User: The target is a lasso peptide biosynthesis PqqD family chaperone from Micromonospora ureilytica: MTLSLRRDVVLNEVDDGLVLLDERTGRYWHLNGTAEQMLRELLAGHSPAETAHRLTAVPANDAPVDDEFRNRVTADVQAFVDGLVRAKLVTT

The starting antibody Fv is: VH: EVQLVESGGGLVQPGGSLRLSCATSGFTSSLDEDSWVRQAPGKGLVWIGEVLSGNVLFNYTPSLKDQFTISRDNAKNTLYLQMNSLRAEDTAVYYCTREVIIERGGEEEYIQYWGQGTLVTVSS VL: DIQMTQSPSSLSASVGDRVTITCRASQDVEDDLNWYQQKPGKAPKLLIYYASKLASGVPSRFSGSGSGTDFTFTISSLQPEDIATYYCQQGLLGPRTFGQGTKLEIK

This is the structural model for those sequences.
Amino acid sequence: MTLSLRRDVVLNEVDDGLVLLDERTGRYWHLNGTAEQMLRELLAGHSPAETAHRLTAVPANDAPVDDEFRNRVTADVQAFVDGLVRAKLVTT
Amino acid sequence: EVQLVESGGGLVQPGGSLRLSCATSGFTSSLDEDSWVRQAPGKGLVWIGEVLSGNVLFNYTPSLKDQFTISRDNAKNTLYLQMNSLRAEDTAVYYCTREVIIERGGEEEYIQYWGQGTLVTVSS
Amino acid sequence: DIQMTQSPSSLSASVGDRVTITCRASQDVEDDLNWYQQKPGKAPKLLIYYASKLASGVPSRFSGSGSGTDFTFTISSLQPEDIATYYCQQGLLGPRTFGQGTKLEIK
């Protein structure tokens, strides 16, 4: 599955984060740092599962990553993709 | 059943700050859209902004973006509105809302929940 | 921002009357148009979404129609409990915006 920004959607870096401008609707969507990381991985061609794996590959304070945690992160990435589709910001 | 309860309203002086909370109970989903809407006394409704995907995608009325910040704490099922540099025209009842889409029999059903509102008064 | 203009700003009608309220958008908002009822001291309540779809639990005397820039909300037979202010709201373009409201009173 390949995710790309819809034609009328422009990615802008601003002083306090990342913004998606939807030129069709005139809406600005602000992303937090987690969303920015997820979007970069997805636009690079990684699936939600691959994105989740990359997000969990650098554990904080040597905390182990089990399947339940990884599955939850995969679900979070999938929900983000679903939100981008619902907001009509991407094509798959 | 989903219920929304706003809190944190009250009297604040011009230039002050205030954080409103919206506690939610019942089912929640990362696909839910959460919003803040205000209504000055005797006036119409003004949409402030929304968050999608739990706490990761934010959209605001542009004229309010610099003054208001929406956040959501998923562990506490609480939506927040941080209000800064308050002025008399910010006096209003503030509502939180949740929009849910449910599929039944191949049809999507659109449901909105509203809290009771919390009054913010900006006055010296 | 998209301007939503409601007509009339207020009206009085008798129980049993057919009531019509209109809403005009400054630009094409397709069918992304909601209608709300707000009774004094209460939060707004969604009645109609996507211009014509009746929200769950809303009486069938309420209906909506239209697309693009011109929308109509109708109460087929006014009841005493319908005293309220009614708002339209577009959700397609820019920030979501509401009409200025229509105050409905019973004669």
């Amino acid at each position: 599955m390949t995710l790309s920004l819809r034609r009328d959607v422009v990615l802008n870096e601003v002083d306090d984060g990342l913004v998606l401008l939807d030129e069709r609707t005139g809406r600005y969507w602000h992303l937090n740092g987690t969303a920015e990381q997820m979007l970069r991985e997805l636009l690079a061609g990684h699936s939600p599962a691959e994105t989740a794996h990359r997000l969990t590959a650098v554990p904080a304070n040597d905390a182990p990553v089990d399947d339940e945690f990884r599955n939850r992160v995969t679900a979070d990435v999938q929900a983000f993709v679903d939100g981008l589709v619902r907001a009509k910001l991407v094509t798959t | 059943e989903v219920q929304l309860v706003e809190s944190g309203g009250g009297l604040v002086q011009p230039g002050g700050s205030l954080r409103l909370s919206c506690a939610t109970s019942g089912f929640t989903s990362s696909l839910d859209e959460d919003s803040w809407v205000r209504q000055a006394p005797g006036k119409g409704l003004v949409w402030i902004g929304e968050v999608l995907s739990g706490n990761v995608l934010f959209n605001y009325t542009p004229s309010l973006k610099d003054q208001f910040t929406i956040s959501r704490d998923n562990a506490k099922n609480t939506l927040y509105l941080q209000m800064n540099s308050l002025r008399a025209e910010d006096t209003a009842v503030y509502y939180c809302t949740r929009e849910v889409i449910i599929e039944r029999g191949g049809e999507e059903e659109y449901i909105q929940y509203w809290g009771q509102g919390t009054l913010v008064t900006v006055s010296s | 921002d998209i301007q939503m203009t409601q007509s009339p700003s207020s009206l009085s009608a008798s129980v049993g009357d057919r009531v019509t309220i209109t809403c005009r958008a400054s630009q094409d908002v397709e069918d992304d148009l909601n209608w709300y009822q707000q009774k004094p001291g209460k939060a707004p309540k969604l009645l109609i979404y996507y211009a014509s779809k009746l929200a769950s639990g809303v009486p069938s005397r309420f209906s909506g129609s239209g697309s693009g820039t011109d929308f109509t909300f109708t109460i087929s037979s006014l009841q005493p409990e319908d005293i309220a202010t009614y708002y339209c709201q577009q959700g397609l373009l820019g920030p979501r915006t509401f009409g200025q409201g229509t105050k409905l009173e019973i004669k």

Where do they meet?

Advisor: VH CDR-H2 lies along the target strand carrying Trp29 and His30 and reaches the helix bearing Phe80 and Leu84. CDR-H1 and CDR-H3 meet Arg86, while VL CDR-L3 meets Thr25 and Arg27. Binder residues are marked VH or VL, all others are the target's, and numbering is sequential along each chain. All structures and binding effects here are computed, not measured.

User: What does VL Leu93Gly do?

Advisor: This CDR-L3 leucine rests against Thr25. The mutant scores below the start, which remains the working design. Glycine only grazes Thr25, and the lost packing probably outweighs new salt bridges elsewhere.

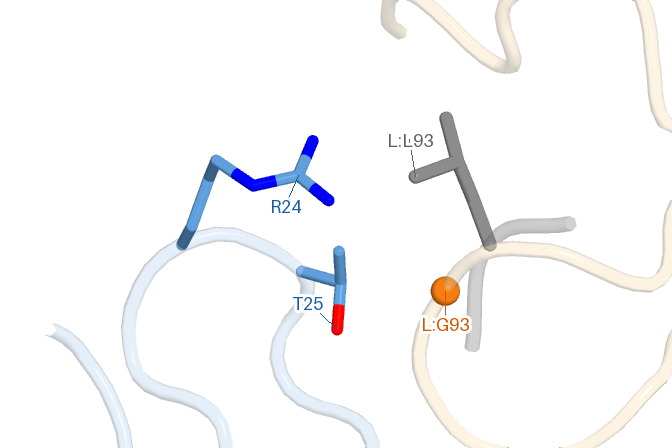
VL Leu93Gly near Arg24 and Thr25, with the old side chain gray, the new orange and target residues blue. Here and below, any dashes link polar atoms that lie close in one sampled model; the text goes by what most predictions agree on, which may be fewer bonds.

User: And VH Glu99Gly?

Advisor: The glutamate, in CDR-H3, just brushes Arg86. Predicted affinity is about unchanged. Glycine makes no lasting contact, but there seems little to lose.

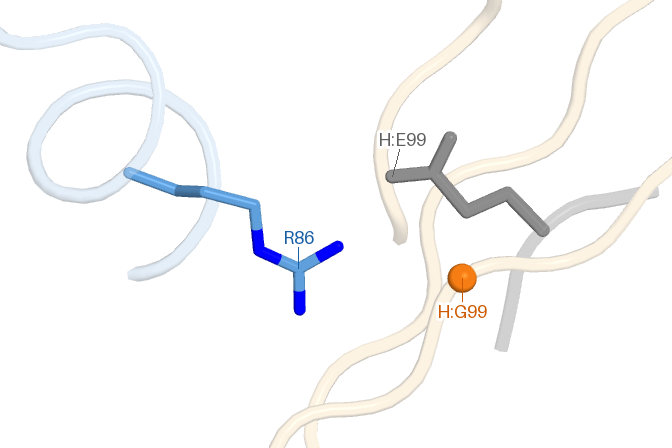
VH Glu99Gly beside Arg86.

User: What about VH Leu52Val?

Advisor: This CDR-H2 leucine leans on Trp29. The mutant scores level with the working design and is not kept. Valine retains Trp29 and adds Gly83 and Arg86, so a smaller aliphatic residue appears adequate.

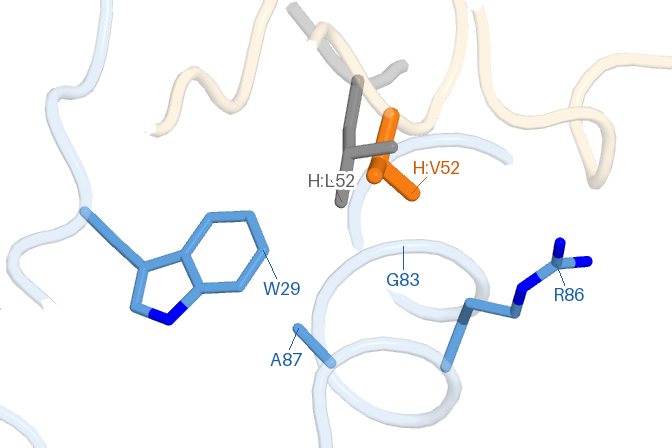
VH Leu52Val with Trp29, Gly83, Arg86 and Ala87.

User: How does VH Leu31Ser/Leu57Val fare?

Advisor: VH Leu31, in CDR-H1, touches Asp82 and hydrogen-bonds to Arg86 through its backbone. VH Leu57, in CDR-H2, sits among the target's Trp29, Leu31, Phe80 and Leu84. The pair is a predicted loss. Serine keeps only the backbone bond, and valine, apparently too short for that hydrophobic cluster, merely skims His30. Either change could be responsible.

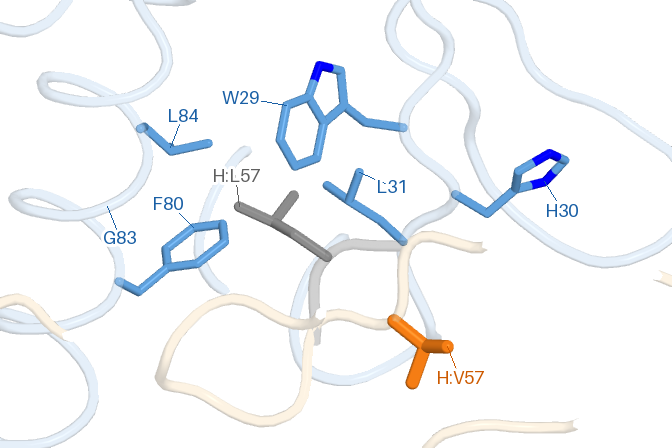
VH Leu57Val with target Trp29, His30, Leu31, Phe80 and Leu84.

User: And VH Leu52Phe/Asn59Gln?

Advisor: Both original CDR-H2 residues contact Trp29. This mutant scores far below the working design. Phenylalanine trades Trp29 for Gly83 and Ala87, while glutamine keeps Trp29 and hydrogen-bonds to Arg27. VH Glu50 and VH Phe58 also lose packing against the strand, which may explain the cost, though neither change is isolated.

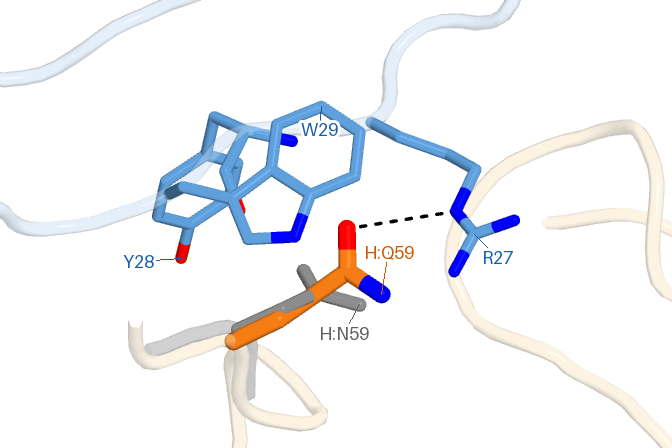
VH Asn59Gln beside Arg27, Tyr28 and Trp29.

User: What happens with VL Gly94Pro?

Advisor: This CDR-L3 glycine's backbone hydrogen-bonds to Arg27 and to the backbone of Thr25. Proline is computed to be strongly unfavorable. No reliable binding arrangement emerges. Proline lacks an amide hydrogen and restricts the backbone, so it plausibly disrupts those bonds.

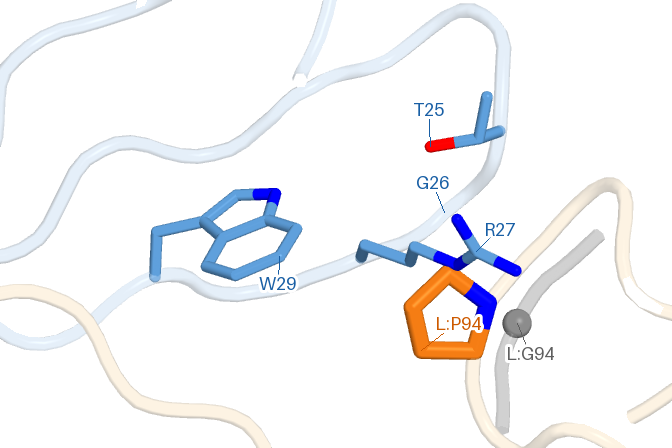
VL Gly94Pro laid onto the earlier design's pose, near Thr25, Gly26, Arg27 and Trp29.

User: What about VH Phe58His?

Advisor: This CDR-H2 phenylalanine lies against His30, and their backbones share a hydrogen bond. The change is expected to reduce affinity. Histidine preserves the bond but loses the packing, suggesting that the side chain matters too.

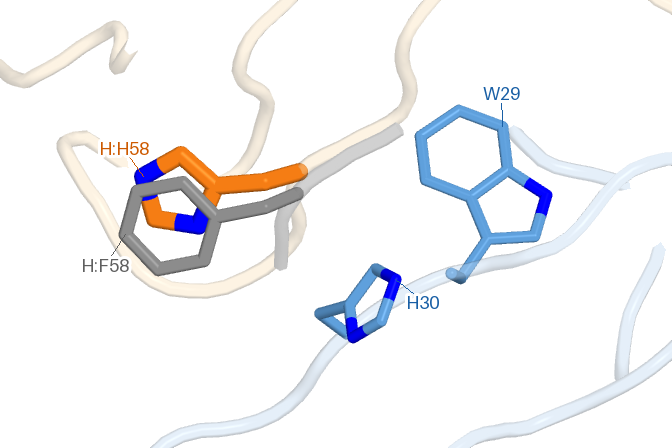
VH Phe58His beside Trp29 and His30.

User: And VH Ser53Thr/Phe58Leu?

Advisor: VH Ser53, in CDR-H2, lightly contacts Ala79, Phe80 and Gly83, while VH Phe58 meets His30. The mutant scores below the working design. Threonine sits more firmly against those helix residues, and leucine keeps only the backbone bond. Lost His30 packing may contribute, as may bulk beside the helix.

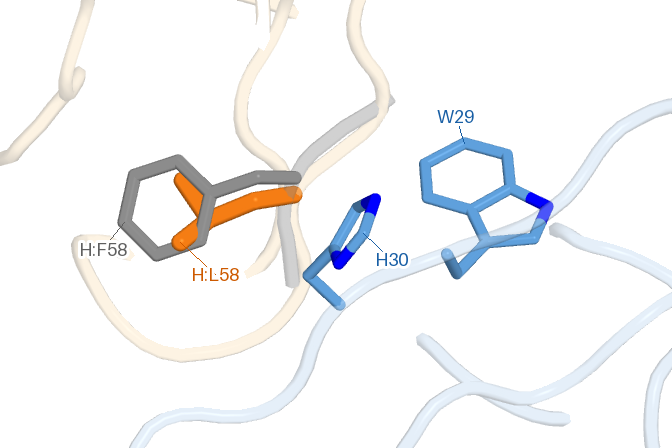
VH Phe58Leu beside Trp29 and His30.

User: What does VH Leu52His do?

Advisor: It replaces the leucine against Trp29, at a large predicted loss. Histidine still touches Trp29 and adds Ala87, so contacts alone do not explain this. A polar ring may suit this hydrophobic spot poorly.

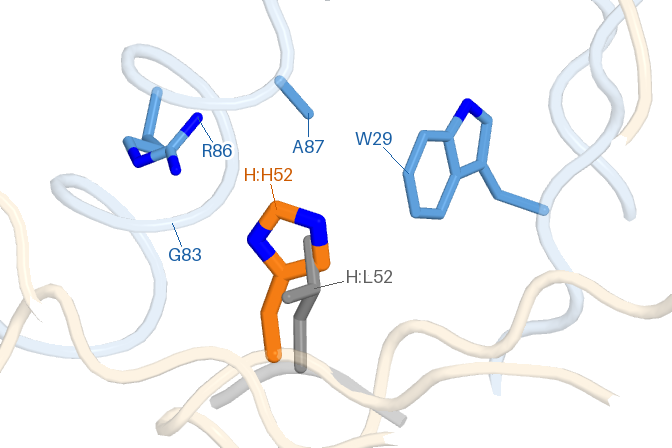
VH Leu52His with Trp29, Gly83, Arg86 and Ala87.

User: How about VH Leu31Ser/VL Arg96Phe?

Advisor: The leucine contacts Asp82 and Arg86, and the CDR-L3 arginine sits near the similarly charged Arg27. Together the changes are computed to be highly unfavorable. Phenylalanine removes the like charge and rests against Arg27, but VL Gly91 loses its bond there, and serine gives up Asp82. Both losses may count.

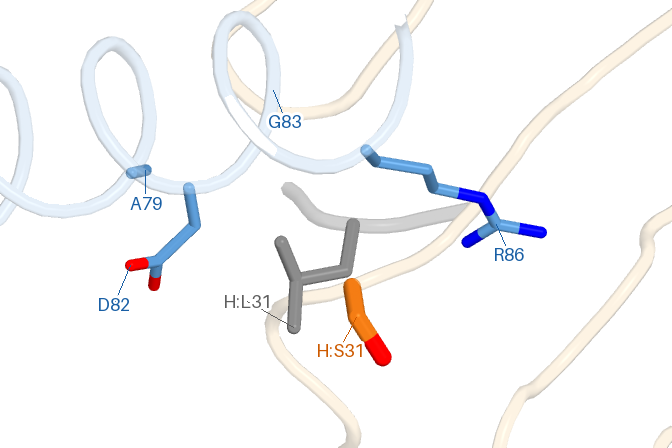
VH Leu31Ser near Ala79, Asp82, Gly83 and Arg86.

User: And VH Leu52Tyr/Ser53Leu?

Advisor: The original leucine meets Trp29, and the serine skims the helix. This pair is expected to reduce affinity. Tyrosine contacts Ala87 instead of Trp29, the new leucine meets Gly83, and VH Leu57 loses Phe80. The combined bulk probably displaces CDR-H2.

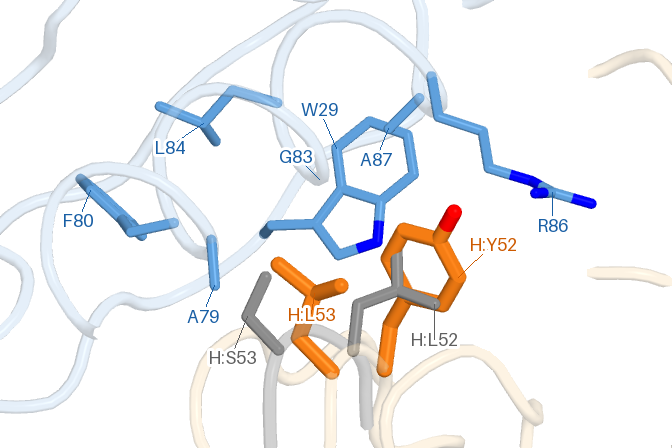
VH Leu52Tyr/Ser53Leu with Trp29, Phe80, Gly83 and Ala87.

User: What about VH Phe58Thr?

Advisor: Here the ring against His30 gives way to a small polar group. The result is a predicted loss. As with histidine and leucine, only the backbone bond survives, again pointing to phenylalanine's packing.

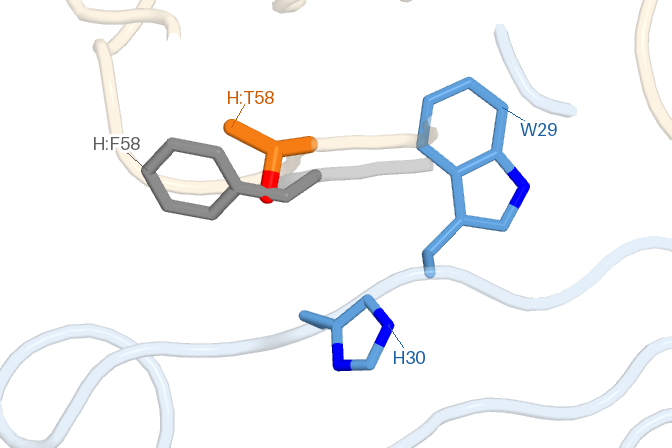
VH Phe58Thr beside Trp29 and His30.

User: And VL Gly91Ser?

Advisor: This CDR-L3 glycine bonds to Arg27 through its backbone. The mutant scores below the working design. Serine keeps that bond, but VL Gly94 loses its own to Arg27, perhaps because the added side chain shifts the loop.

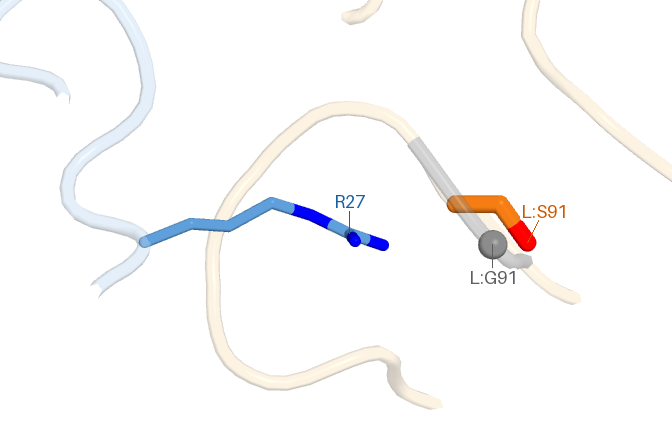
VL Gly91Ser beside Arg27.

User: What does VH Leu57Asn do?

Advisor: The leucine occupies the cluster of target Trp29, Leu31, Phe80 and Leu84. Asparagine is expected to reduce affinity sharply. The complex is too uncertain to assign contacts, but burying a polar amide there is likely costly.

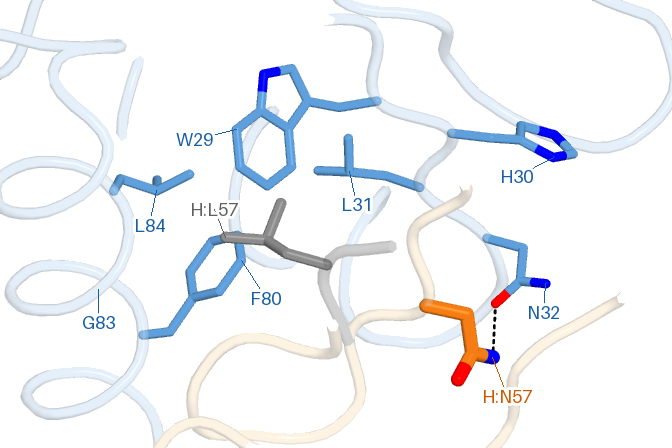
VH Leu57Asn with target Trp29, Leu31, Phe80 and Leu84.

User: How does VH Ser53Gly/Ile101Leu fare?

Advisor: The serine grazes Ala79, Phe80 and Gly83, and the CDR-H3 isoleucine rests against Arg86. The pair is a large predicted gain and becomes the working design. Glycine still only grazes the helix, and leucine has no stable contact. However, VH Ser30 now meets Ala79 and Asp82, and VH Leu52 reaches Ala87. Glycine may let the loops settle closer, although neither change is tested alone.

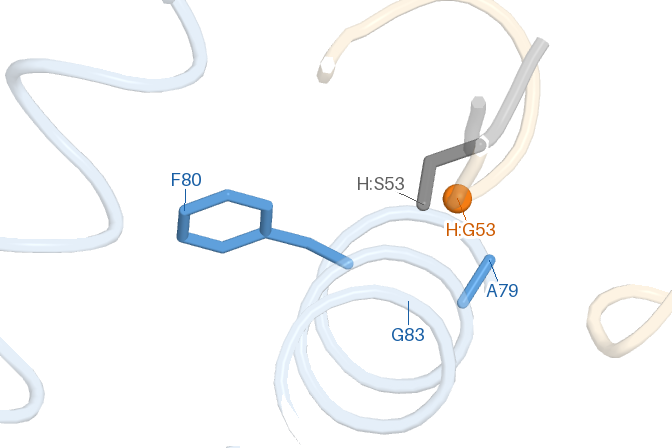
VH Ser53Gly near Ala79, Phe80 and Gly83.

User: And VH Ser30Thr on that design?

Advisor: This CDR-H1 serine touches Ala79 and Asp82, hydrogen-bonding to the latter. The change is computed to be roughly neutral and is not kept. Threonine makes the same contacts, presumably because it retains a hydroxyl.

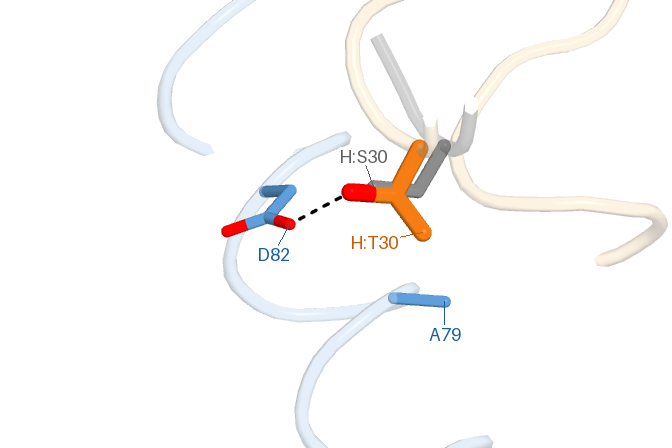
VH Ser30Thr beside Ala79 and Asp82.

User: What about VH Val56Leu?

Advisor: In the working design, this CDR-H2 valine contacts Asn32, Ala35, Met38 and Phe80. Leucine is expected to enhance affinity and is carried forward. It keeps the nonpolar partners but leaves Asn32, which also loses its bond to the backbone of VH Asn55. The longer side chain may fill the hydrophobic patch better, though the contacts do not establish that.

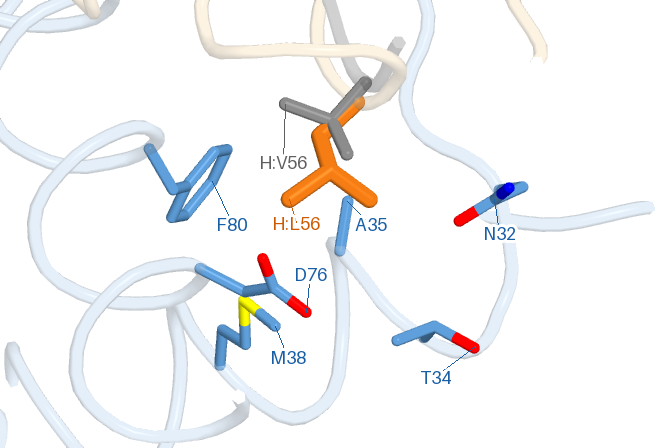
VH Val56Leu with Asn32, Ala35, Met38 and Phe80.

User: Which design is best overall?

Advisor: VH Ser53Gly/Val56Leu/Ile101Leu, which scores far above the start and has a confidently predicted interface: VH: EVQLVESGGGLVQPGGSLRLSCATSGFTSSLDEDSWVRQAPGKGLVWIGEVLGGNLLFNYTPSLKDQFTISRDNAKNTLYLQMNSLRAEDTAVYYCTREVLIERGGEEEYIQYWGQGTLVTVSS VL: DIQMTQSPSSLSASVGDRVTITCRASQDVEDDLNWYQQKPGKAPKLLIYYASKLASGVPSRFSGSGSGTDFTFTISSLQPEDIATYYCQQGLLGPRTFGQGTKLEIK

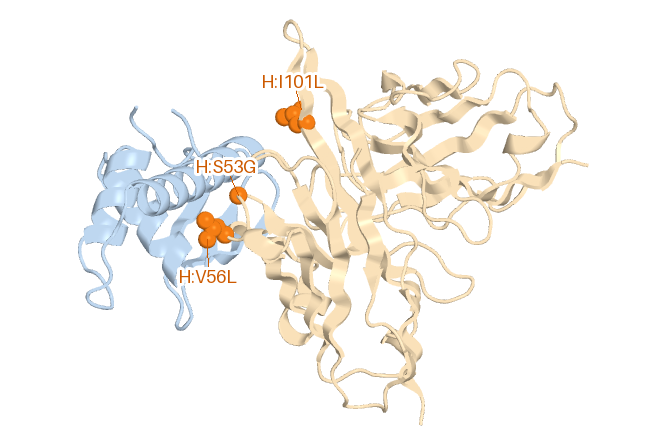
The whole final complex, with the target pale blue, the binder pale orange and side chains differing from the start as orange spheres.

User: What does this target want from a binder?

Advisor: The predictions favor a hydrophobic CDR-H2 bridging strand and helices. That means leucine at VH 57 against Trp29 and Leu84, leucine at VH 56 against Ala35, Met38 and Phe80, and leucine or valine at VH 52. VH 58 pairs its backbone with His30, and phenylalanine is preferred there, although its ring contact is not evident in the final model.

Along the helix, they favor glycine at VH 53, tested only with leucine at VH 101, and a small hydroxyl side chain at VH 30 for Asp82. In the final model VH Leu31 also meets Asp82, while VH Glu33 and VH Glu99 form salt bridges with Arg86. CDR-L3 does best with glycines at VL 91 and 94 for backbone bonding and leucine at VL 93 against Thr25.

They argue against rings at VH 52, polar or shorter residues at VH 57, added bulk at VH 53 and proline at VL 94, though some of that evidence comes from paired changes. New salt bridges to Arg24 or Arg27 do not appear to make up for lost packing or backbone bonds.